Designing a minibinder against an Aeromonas WYL domain-containing protein

The surface this binder covers is the exposed edge of a beta sheet, together with a nearby tryptophan, the N-terminal loop and the end of a helix. It belongs to our target, a WYL domain-containing protein from Aeromonas. All structures and binding effects here are computed estimates that experiments would have to confirm.

Target sequence: MTQHLQCWLITKDQRKQLFSPYQLVNYKGTWHLVGVSEGRLQAYPLSSIALVELSQQTFTRDPLIARQIDTDPTLWRSGMIEVLLKASASIAINFQHRPLLPEQEIVKTLDDGALLLSSRVLDANQILPVIKSWMPGLTVISPGFIHEQIVRDLRHLLTLMSQAPP

Starting binder, 78 residues: GYWIVYADLRWPEIREALRRLPGAVVTIMFGPDGPPAEAPDPDDPDAPPFRTRIRVPASPENRERLRRLGLTIDRREN

Predicted structure:
Amino acid sequence: MTQHLQCWLITKDQRKQLFSPYQLVNYKGTWHLVGVSEGRLQAYPLSSIALVELSQQTFTRDPLIARQIDTDPTLWRSGMIEVLLKASASIAINFQHRPLLPEQEIVKTLDDGALLLSSRVLDANQILPVIKSWMPGLTVISPGFIHEQIVRDLRHLLTLMSQAPP
Amino acid sequence: GYWIVYADLRWPEIREALRRLPGAVVTIMFGPDGPPAEAPDPDDPDAPPFRTRIRVPASPENRERLRRLGLTIDRREN
């Protein structure tokens, strides 16, 4: 019975969890760390990960899980949400040169040179760093609940910045 | 279907495969020590290759692309 090390996975939103890593998978241009956390199959784009620390805890690889990862990406991508975004014409070239969003696809080039993009993520926190990097040229179109979450986060930031001491 | 390739590939070879094989799903399989804490140095001649699995749509075009990369199809997957 071969033992594998578990690791502490710290995501860029500062959440920390014990993770049983199985494989690193490139799917649609995005590298994902795929494994088990809290008894469930989970996948994290590398861009969402701040740190991986090896632990002293071990796990035994489940061969059924390993086979599932290899043969059916929908199983470790369960719960992922397709997000539509618009990149303004002024920043479009950057998204054309290489993918900057998790599982990025260019859906359409608009008449003014802007791009309609898609991305697949677990939640808005996996997109927010890219939105911040390209502000104000990158916006979420759909789904509505992701759009609203991002707007709320930005309004909160604006409120905090307006209240900062002189 | 899909062509399935198993190979021990160094990082530059993985990058080239991703560039040359549209629609590929590329997997790096971890050993008991888990993922590396740091990204591999692509210029390190002593870095060991990664145990890699490549899955591409089974087409004559992808068969030729694999051949040009020096990769051998191990099996077909439905």

The binder lays its second strand along the target's sheet, where binder V26 and I28 form backbone hydrogen bonds with target N26 and L24. Its first helix sets W11, I14 and L18 against target W31. Each round mutates the current lead, meaning the best binder so far.

Round 1 makes A24S, M29N, F30L and A47P. Binder F30, in the loop after strand 2, rests on target P21, Y22, Q23, L24 and L33. Binder A24 and M29 only graze target N26 and Q23 respectively, and A47 has no lasting contact. Set against the starting design, the variant is predicted to bind far tighter, and it becomes the current lead. N29 now hydrogen bonds to target Q23, while L30 gives up target L33 and gains a backbone hydrogen bond with Y22. Binder R53 switches to a salt bridge with target D70, and I28 loses its packing on target L24. An amide partner for glutamine and longer backbone pairing plausibly help, though no mutation is isolated.

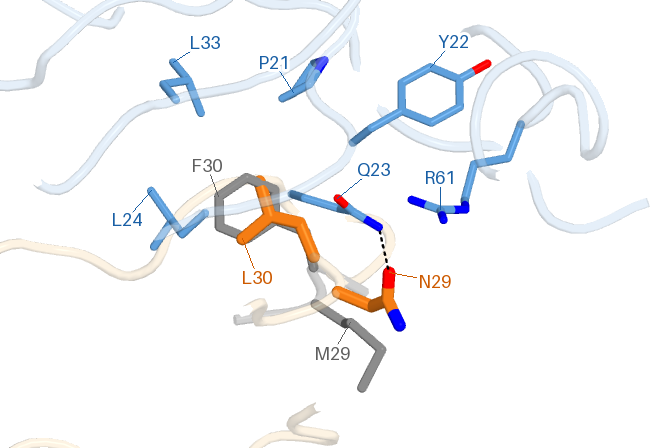
F30L and M29N, with old side chains gray and new ones orange, beside target P21 to L24 and L33 in blue. In every panel, a dashed line is a polar contact in that particular model; the text counts only contacts that most of the models share.

Round 2 makes L18K, T27Y, P35E and R55V. Binder L18 lies against target N26 and W31, T27 against target Q23 and V25, and loop residue P35 against target P21 and L33. R55 has no regular partner in this lead. Modelling suggests much poorer binding, and no reliable pose emerges. Putting charges at two packing positions may be costly, as may crowding the strand with tyrosine.

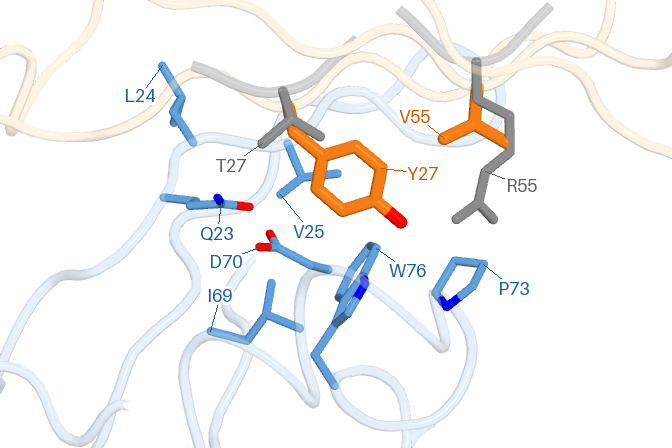
T27Y and R55V with target Q23, V25, D70 and P73.

Round 3 makes W3F, N29M, L30F and R53E. Binder W3, in strand 1, makes no stable contact, N29 bonds to target Q23, L30 covers target P21 to L24, and R53 in strand 3 pairs with target D70. Versus the current lead, the variant is predicted to bind far worse. It cannot be placed with confidence. Undoing two earlier mutations while bringing an acid toward target D70 is a possible explanation.

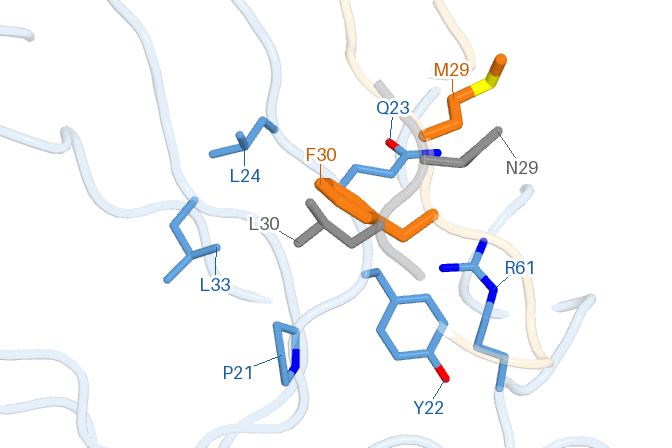
L30F and N29M, laid onto the earlier design's pose, with target P21 to L24 and L33.

Round 4 makes V26F, I28P, L30I and R55F. Binder V26, I28 and L30 supply the backbone bonds to target N26, L24 and Y22, while R55 is unengaged. The change greatly hurts computed binding. The pose shifts, F55 meets target D70 and P73, and the hydrogen bonds to target Y22, Q23 and L24 disappear. Proline has no backbone NH to donate, so I28P is a likely contributor to the broken pairing.

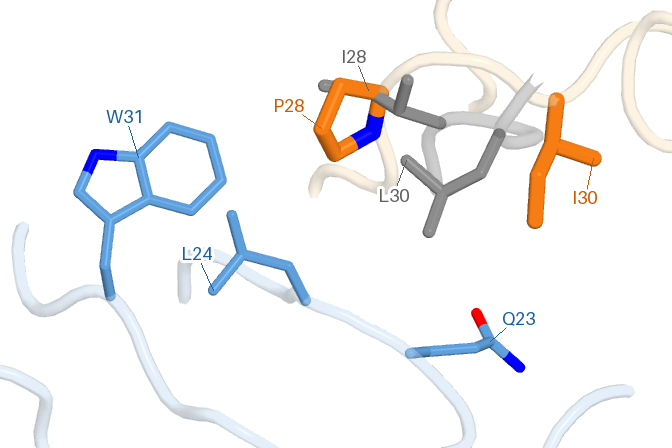
L30I and I28P near target Q23, L24 and W31, with the old binder laid onto the new pose.

Round 5 makes V26T, N29F, L30F and R53F, at positions that bond to target N26, Q23, Y22 and D70 respectively. With these mutations, the modelled association seems to deteriorate sharply. The backbone bonds survive and F30 reaches target L33, but F29 now leans on target D70 and F53 on target P73. The added packing apparently fails to repay what is lost, which includes the hydrogen bond to target Q23.

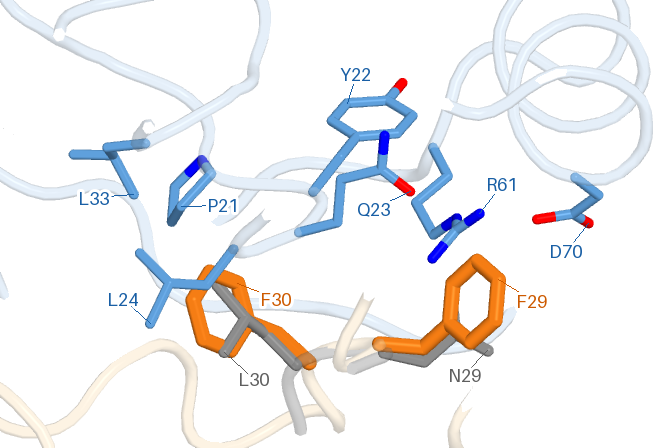
L30F and N29F with target P21 to L24, L33 and D70.

Round 6 makes L30W and P32V in the loop after strand 2. L30 sits on target P21 to L24, while P32 touches target T2 and H4 and shares a backbone bond with L5. Against the current lead, the variant is expected to bind far more weakly. No dependable pose is found. Tryptophan may be too large here, and valine lacks the ring with which proline restrains a loop.

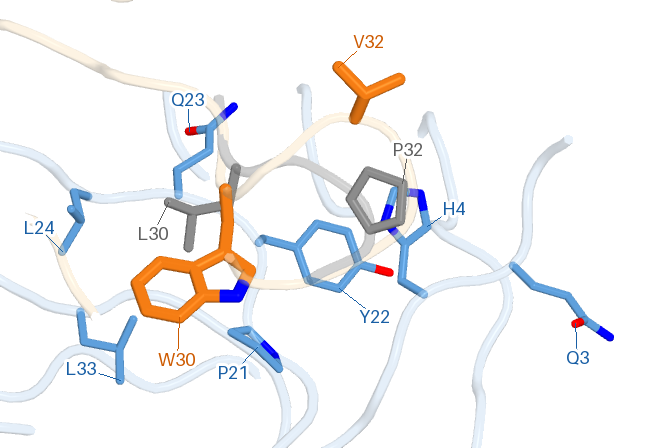
L30W and P32V with target Q3, H4 and P21 to L24.

Round 7 makes V25F and L30I. Binder V25, in strand 2, brushes target V25, N26 and Y27, and L30 covers target P21 to L24. The calculation suggests poorer binding. Yet F25 settles against target Y27, and I30 keeps the contacts of leucine. The contacts do not explain this loss.

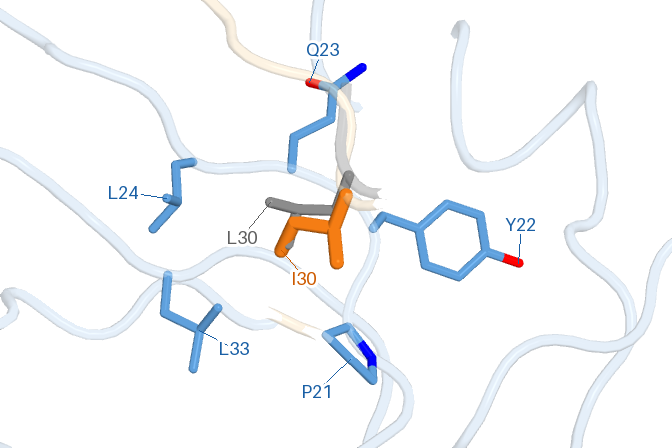
L30I with target P21 to L24 and L33.

Round 8 makes L18Y and V25I. Binder L18 presses on target N26 and W31 from the helix, while binder V25 skims target V25 to Y27. Versus the current lead, the pair is predicted to bind much worse, with no convincing pose. A bulky, more polar ring may fit badly in leucine's place, but this round alone cannot separate the two mutations.

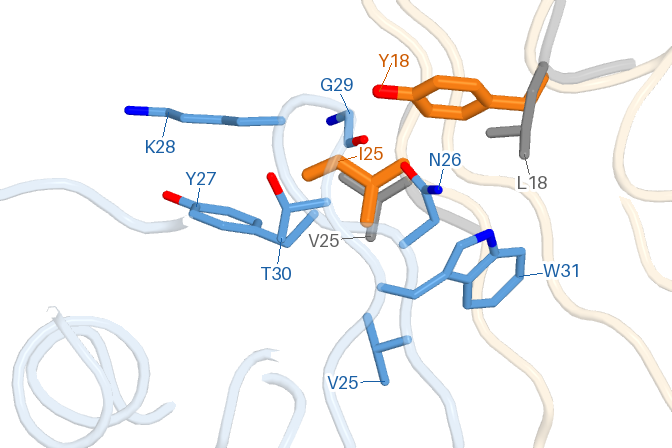
L18Y and V25I, laid onto the earlier design's pose, with target N26, Y27 and W31.

Round 9 makes R19A, N29E, G34R and R53E. Binder R19, in the first helix, has no lasting contact, and loop residue G34 grazes target P21. N29 and R53 bond to target Q23 and D70. The change badly hurts predicted binding and leaves the pose uncertain. Glutamate cannot donate a side-chain hydrogen bond as asparagine can, and at position 53 it may repel target D70.

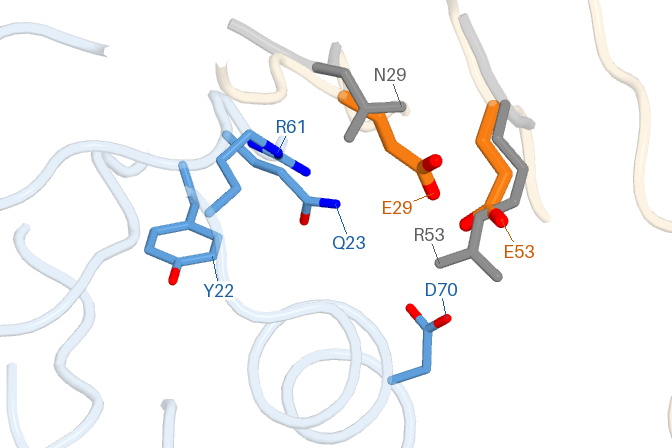
N29E and R53E, laid onto the earlier design's pose, with target Y22, Q23, R61 and D70.

Round 10 makes V26L, I28K, N29S and R53K. Binder V26 and I28 pair with target N26 and L24, and I28 also touches target W31. N29 and R53 engage target Q23 and D70. With these mutations, the computed association seems to deteriorate greatly, and no trustworthy pose remains. Lysine at 28 is a reasonable suspect, since it replaces a branched hydrophobe that suits a strand with a flexible, charged chain.

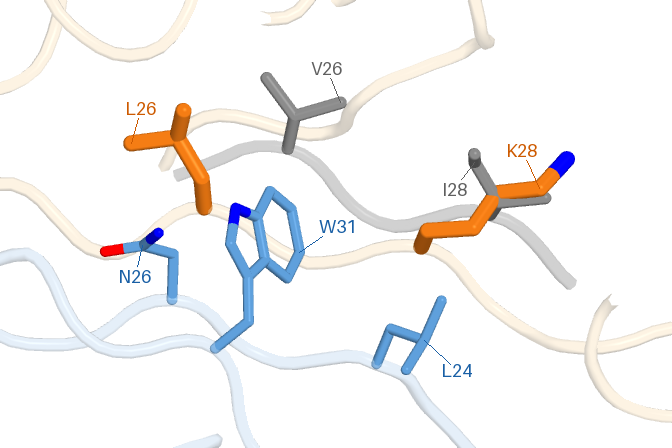
I28K and V26L with target L24, N26 and W31.

Round 11 makes N29E and L30F, where the binder bonds to target Q23 and covers target P21 to L24. Compared with the current lead, the variant is predicted to bind more weakly. E29 only skims target Y22 and Q23, while F30 keeps the backbone bond and adds target L33. Since phenylalanine preserves the contacts at 30, the lost hydrogen bond at 29 is the more visible candidate for the cost.

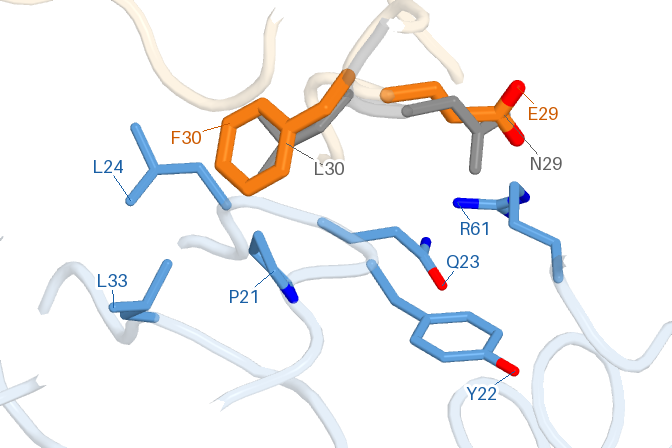
L30F and N29E with target P21 to L24, L33 and R61.

Round 12 makes R19A, V25I, P48I and E61A. Binder V25 lightly touches target V25 to Y27, whereas helix residues R19 and E61 and loop residue P48 have no stable contact. Modelling suggests better binding, and all four mutations pass into the current lead. I25 now rests on target Y27. Its extra carbon may improve the fit, but F25 also reached that tyrosine in a losing variant, so contact alone is not enough and the other mutations may contribute. In hindsight, L18Y looks the likelier problem in round 8.

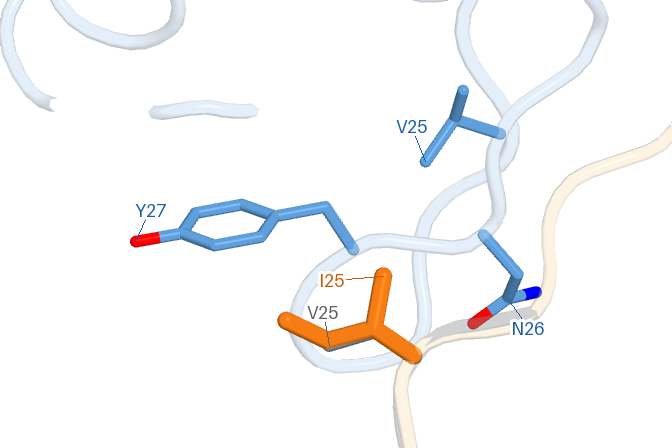
V25I with target V25, N26 and Y27.

Round 13 makes L30Y and P32D. Binder L30 lies over target P21 to L24, and P32 touches target H4 and bonds to the backbone of L5. Versus the current lead, the variant is computed to bind far worse, and its placement is unresolved. As in round 6, a large aromatic arrives together with loss of the proline, and either could disturb the loop.

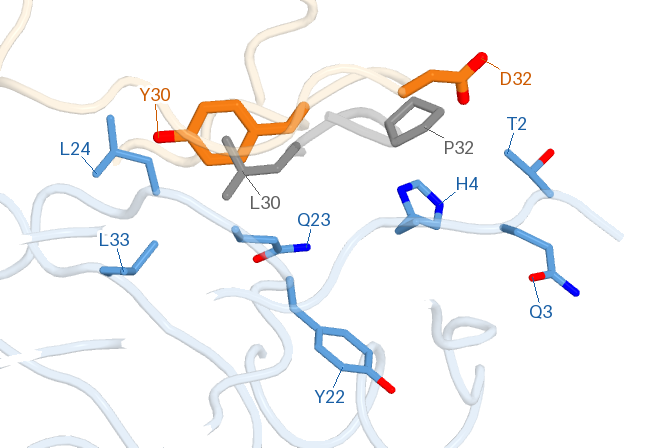
L30Y and P32D with target H4, Y22, Q23 and L24.

Round 14 makes S24T and P32G. Binder S24, just before strand 2, grazes target N26, and P32 holds target H4 and L5. The change strongly hurts expected binding, with no reliable pose. Because S24T is a modest substitution at a marginal contact, the likelier cause is exchanging rigid proline for flexible glycine.

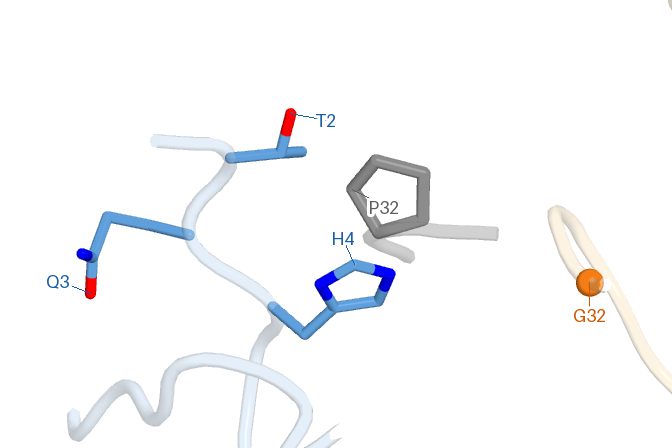
P32G, laid onto the earlier design's pose, with target T2, Q3 and H4.

Round 15 makes Y6E and R53A. Binder Y6, in strand 1, has no regular partner, and R53 forms the salt bridge with target D70. With this pair, the predicted association seems to improve, and the variant becomes the current lead. Neither new residue holds onto the target. Binder R55 now bonds to the backbone of target D70 and lies against P73, and binder V26 reaches target W31, although T27 leaves target V25. The salt bridge thus appears dispensable, perhaps because removing one arginine lets its neighbor settle in.

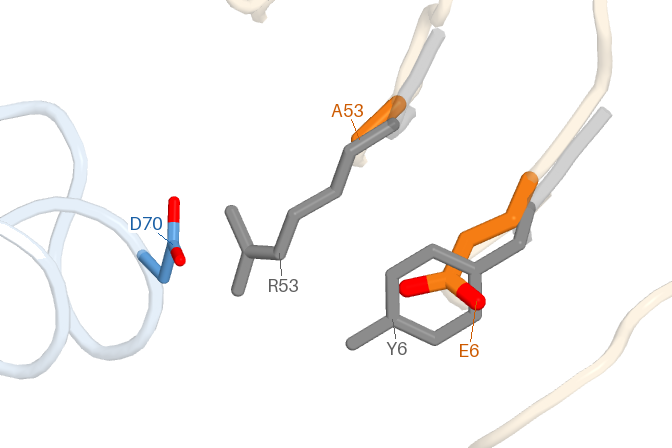
R53A and Y6E with target D70.

Round 16 makes L18F, L30M, G31A and E77D. Binder L18 contacts target N26 and W31, and L30 covers target P21 to L24. Loop residue G31 and strand 4 residue E77 just brush target H4 and T71 respectively. Against the current lead, the variant is predicted to bind far more weakly. It adopts a different pose, with F18 on target L5 and L54 to Q56, and M30 on target L46, I49 and V52. Replacing both leucines may spoil the fit at the original site.

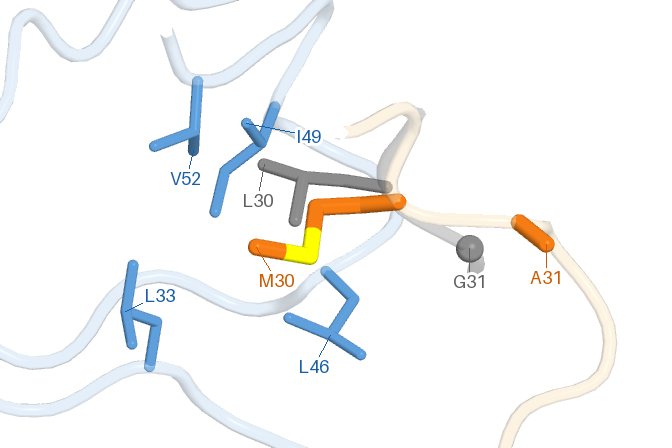
L30M and G31A near target L33, L46, I49 and V52, with the old binder laid onto the new pose.

The best design overall is the one from round 15. It carries Y6E, R19A, A24S, V25I, M29N, F30L, A47P, P48I, R53A and E61A, and is predicted to bind far better than the start, with a confidently modelled interface.

Final sequence: GYWIVEADLRWPEIREALARLPGSIVTINLGPDGPPAEAPDPDDPDPIPFRTAIRVPASPANRERLRRLGLTIDRREN

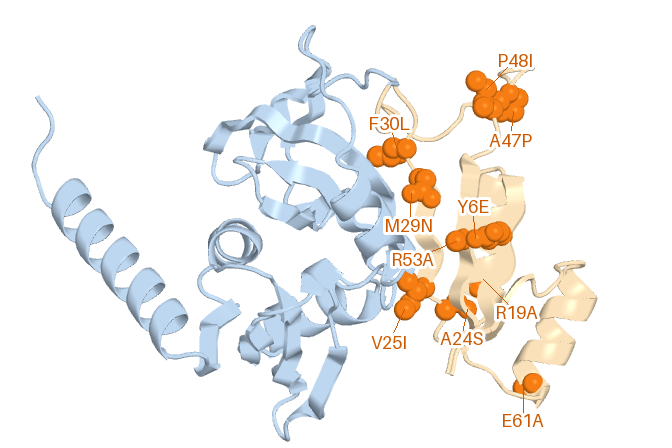
The final complex, with the target pale blue, the binder pale orange and side chains that differ from the start as orange spheres.

The predictions favor a binder that extends the target's sheet, with backbone bonds from binder positions 26, 28 and 30 to target N26, L24 and Y22. They favor hydrophobic cover for target W31 from binder W11, I14, L18, V26 and I28, and isoleucine at 25 against target Y27 and P73. Asparagine at 29 suits target Q23, leucine at 30 suits target P21 to L24, and prolines at 32 and 35 meet target H4 and P21. Arginine at 55 can engage the backbone of target D70 while position 53 stays small.

Mutations always came in groups, so the warnings are inferences. The predictions disfavor proline or lysine at 28, charged or aromatic residues at 18, glutamate at 53, and the tested replacements for N29, L30 and P32. Extra packing does not appear to make up for lost hydrogen bonds along this sheet edge.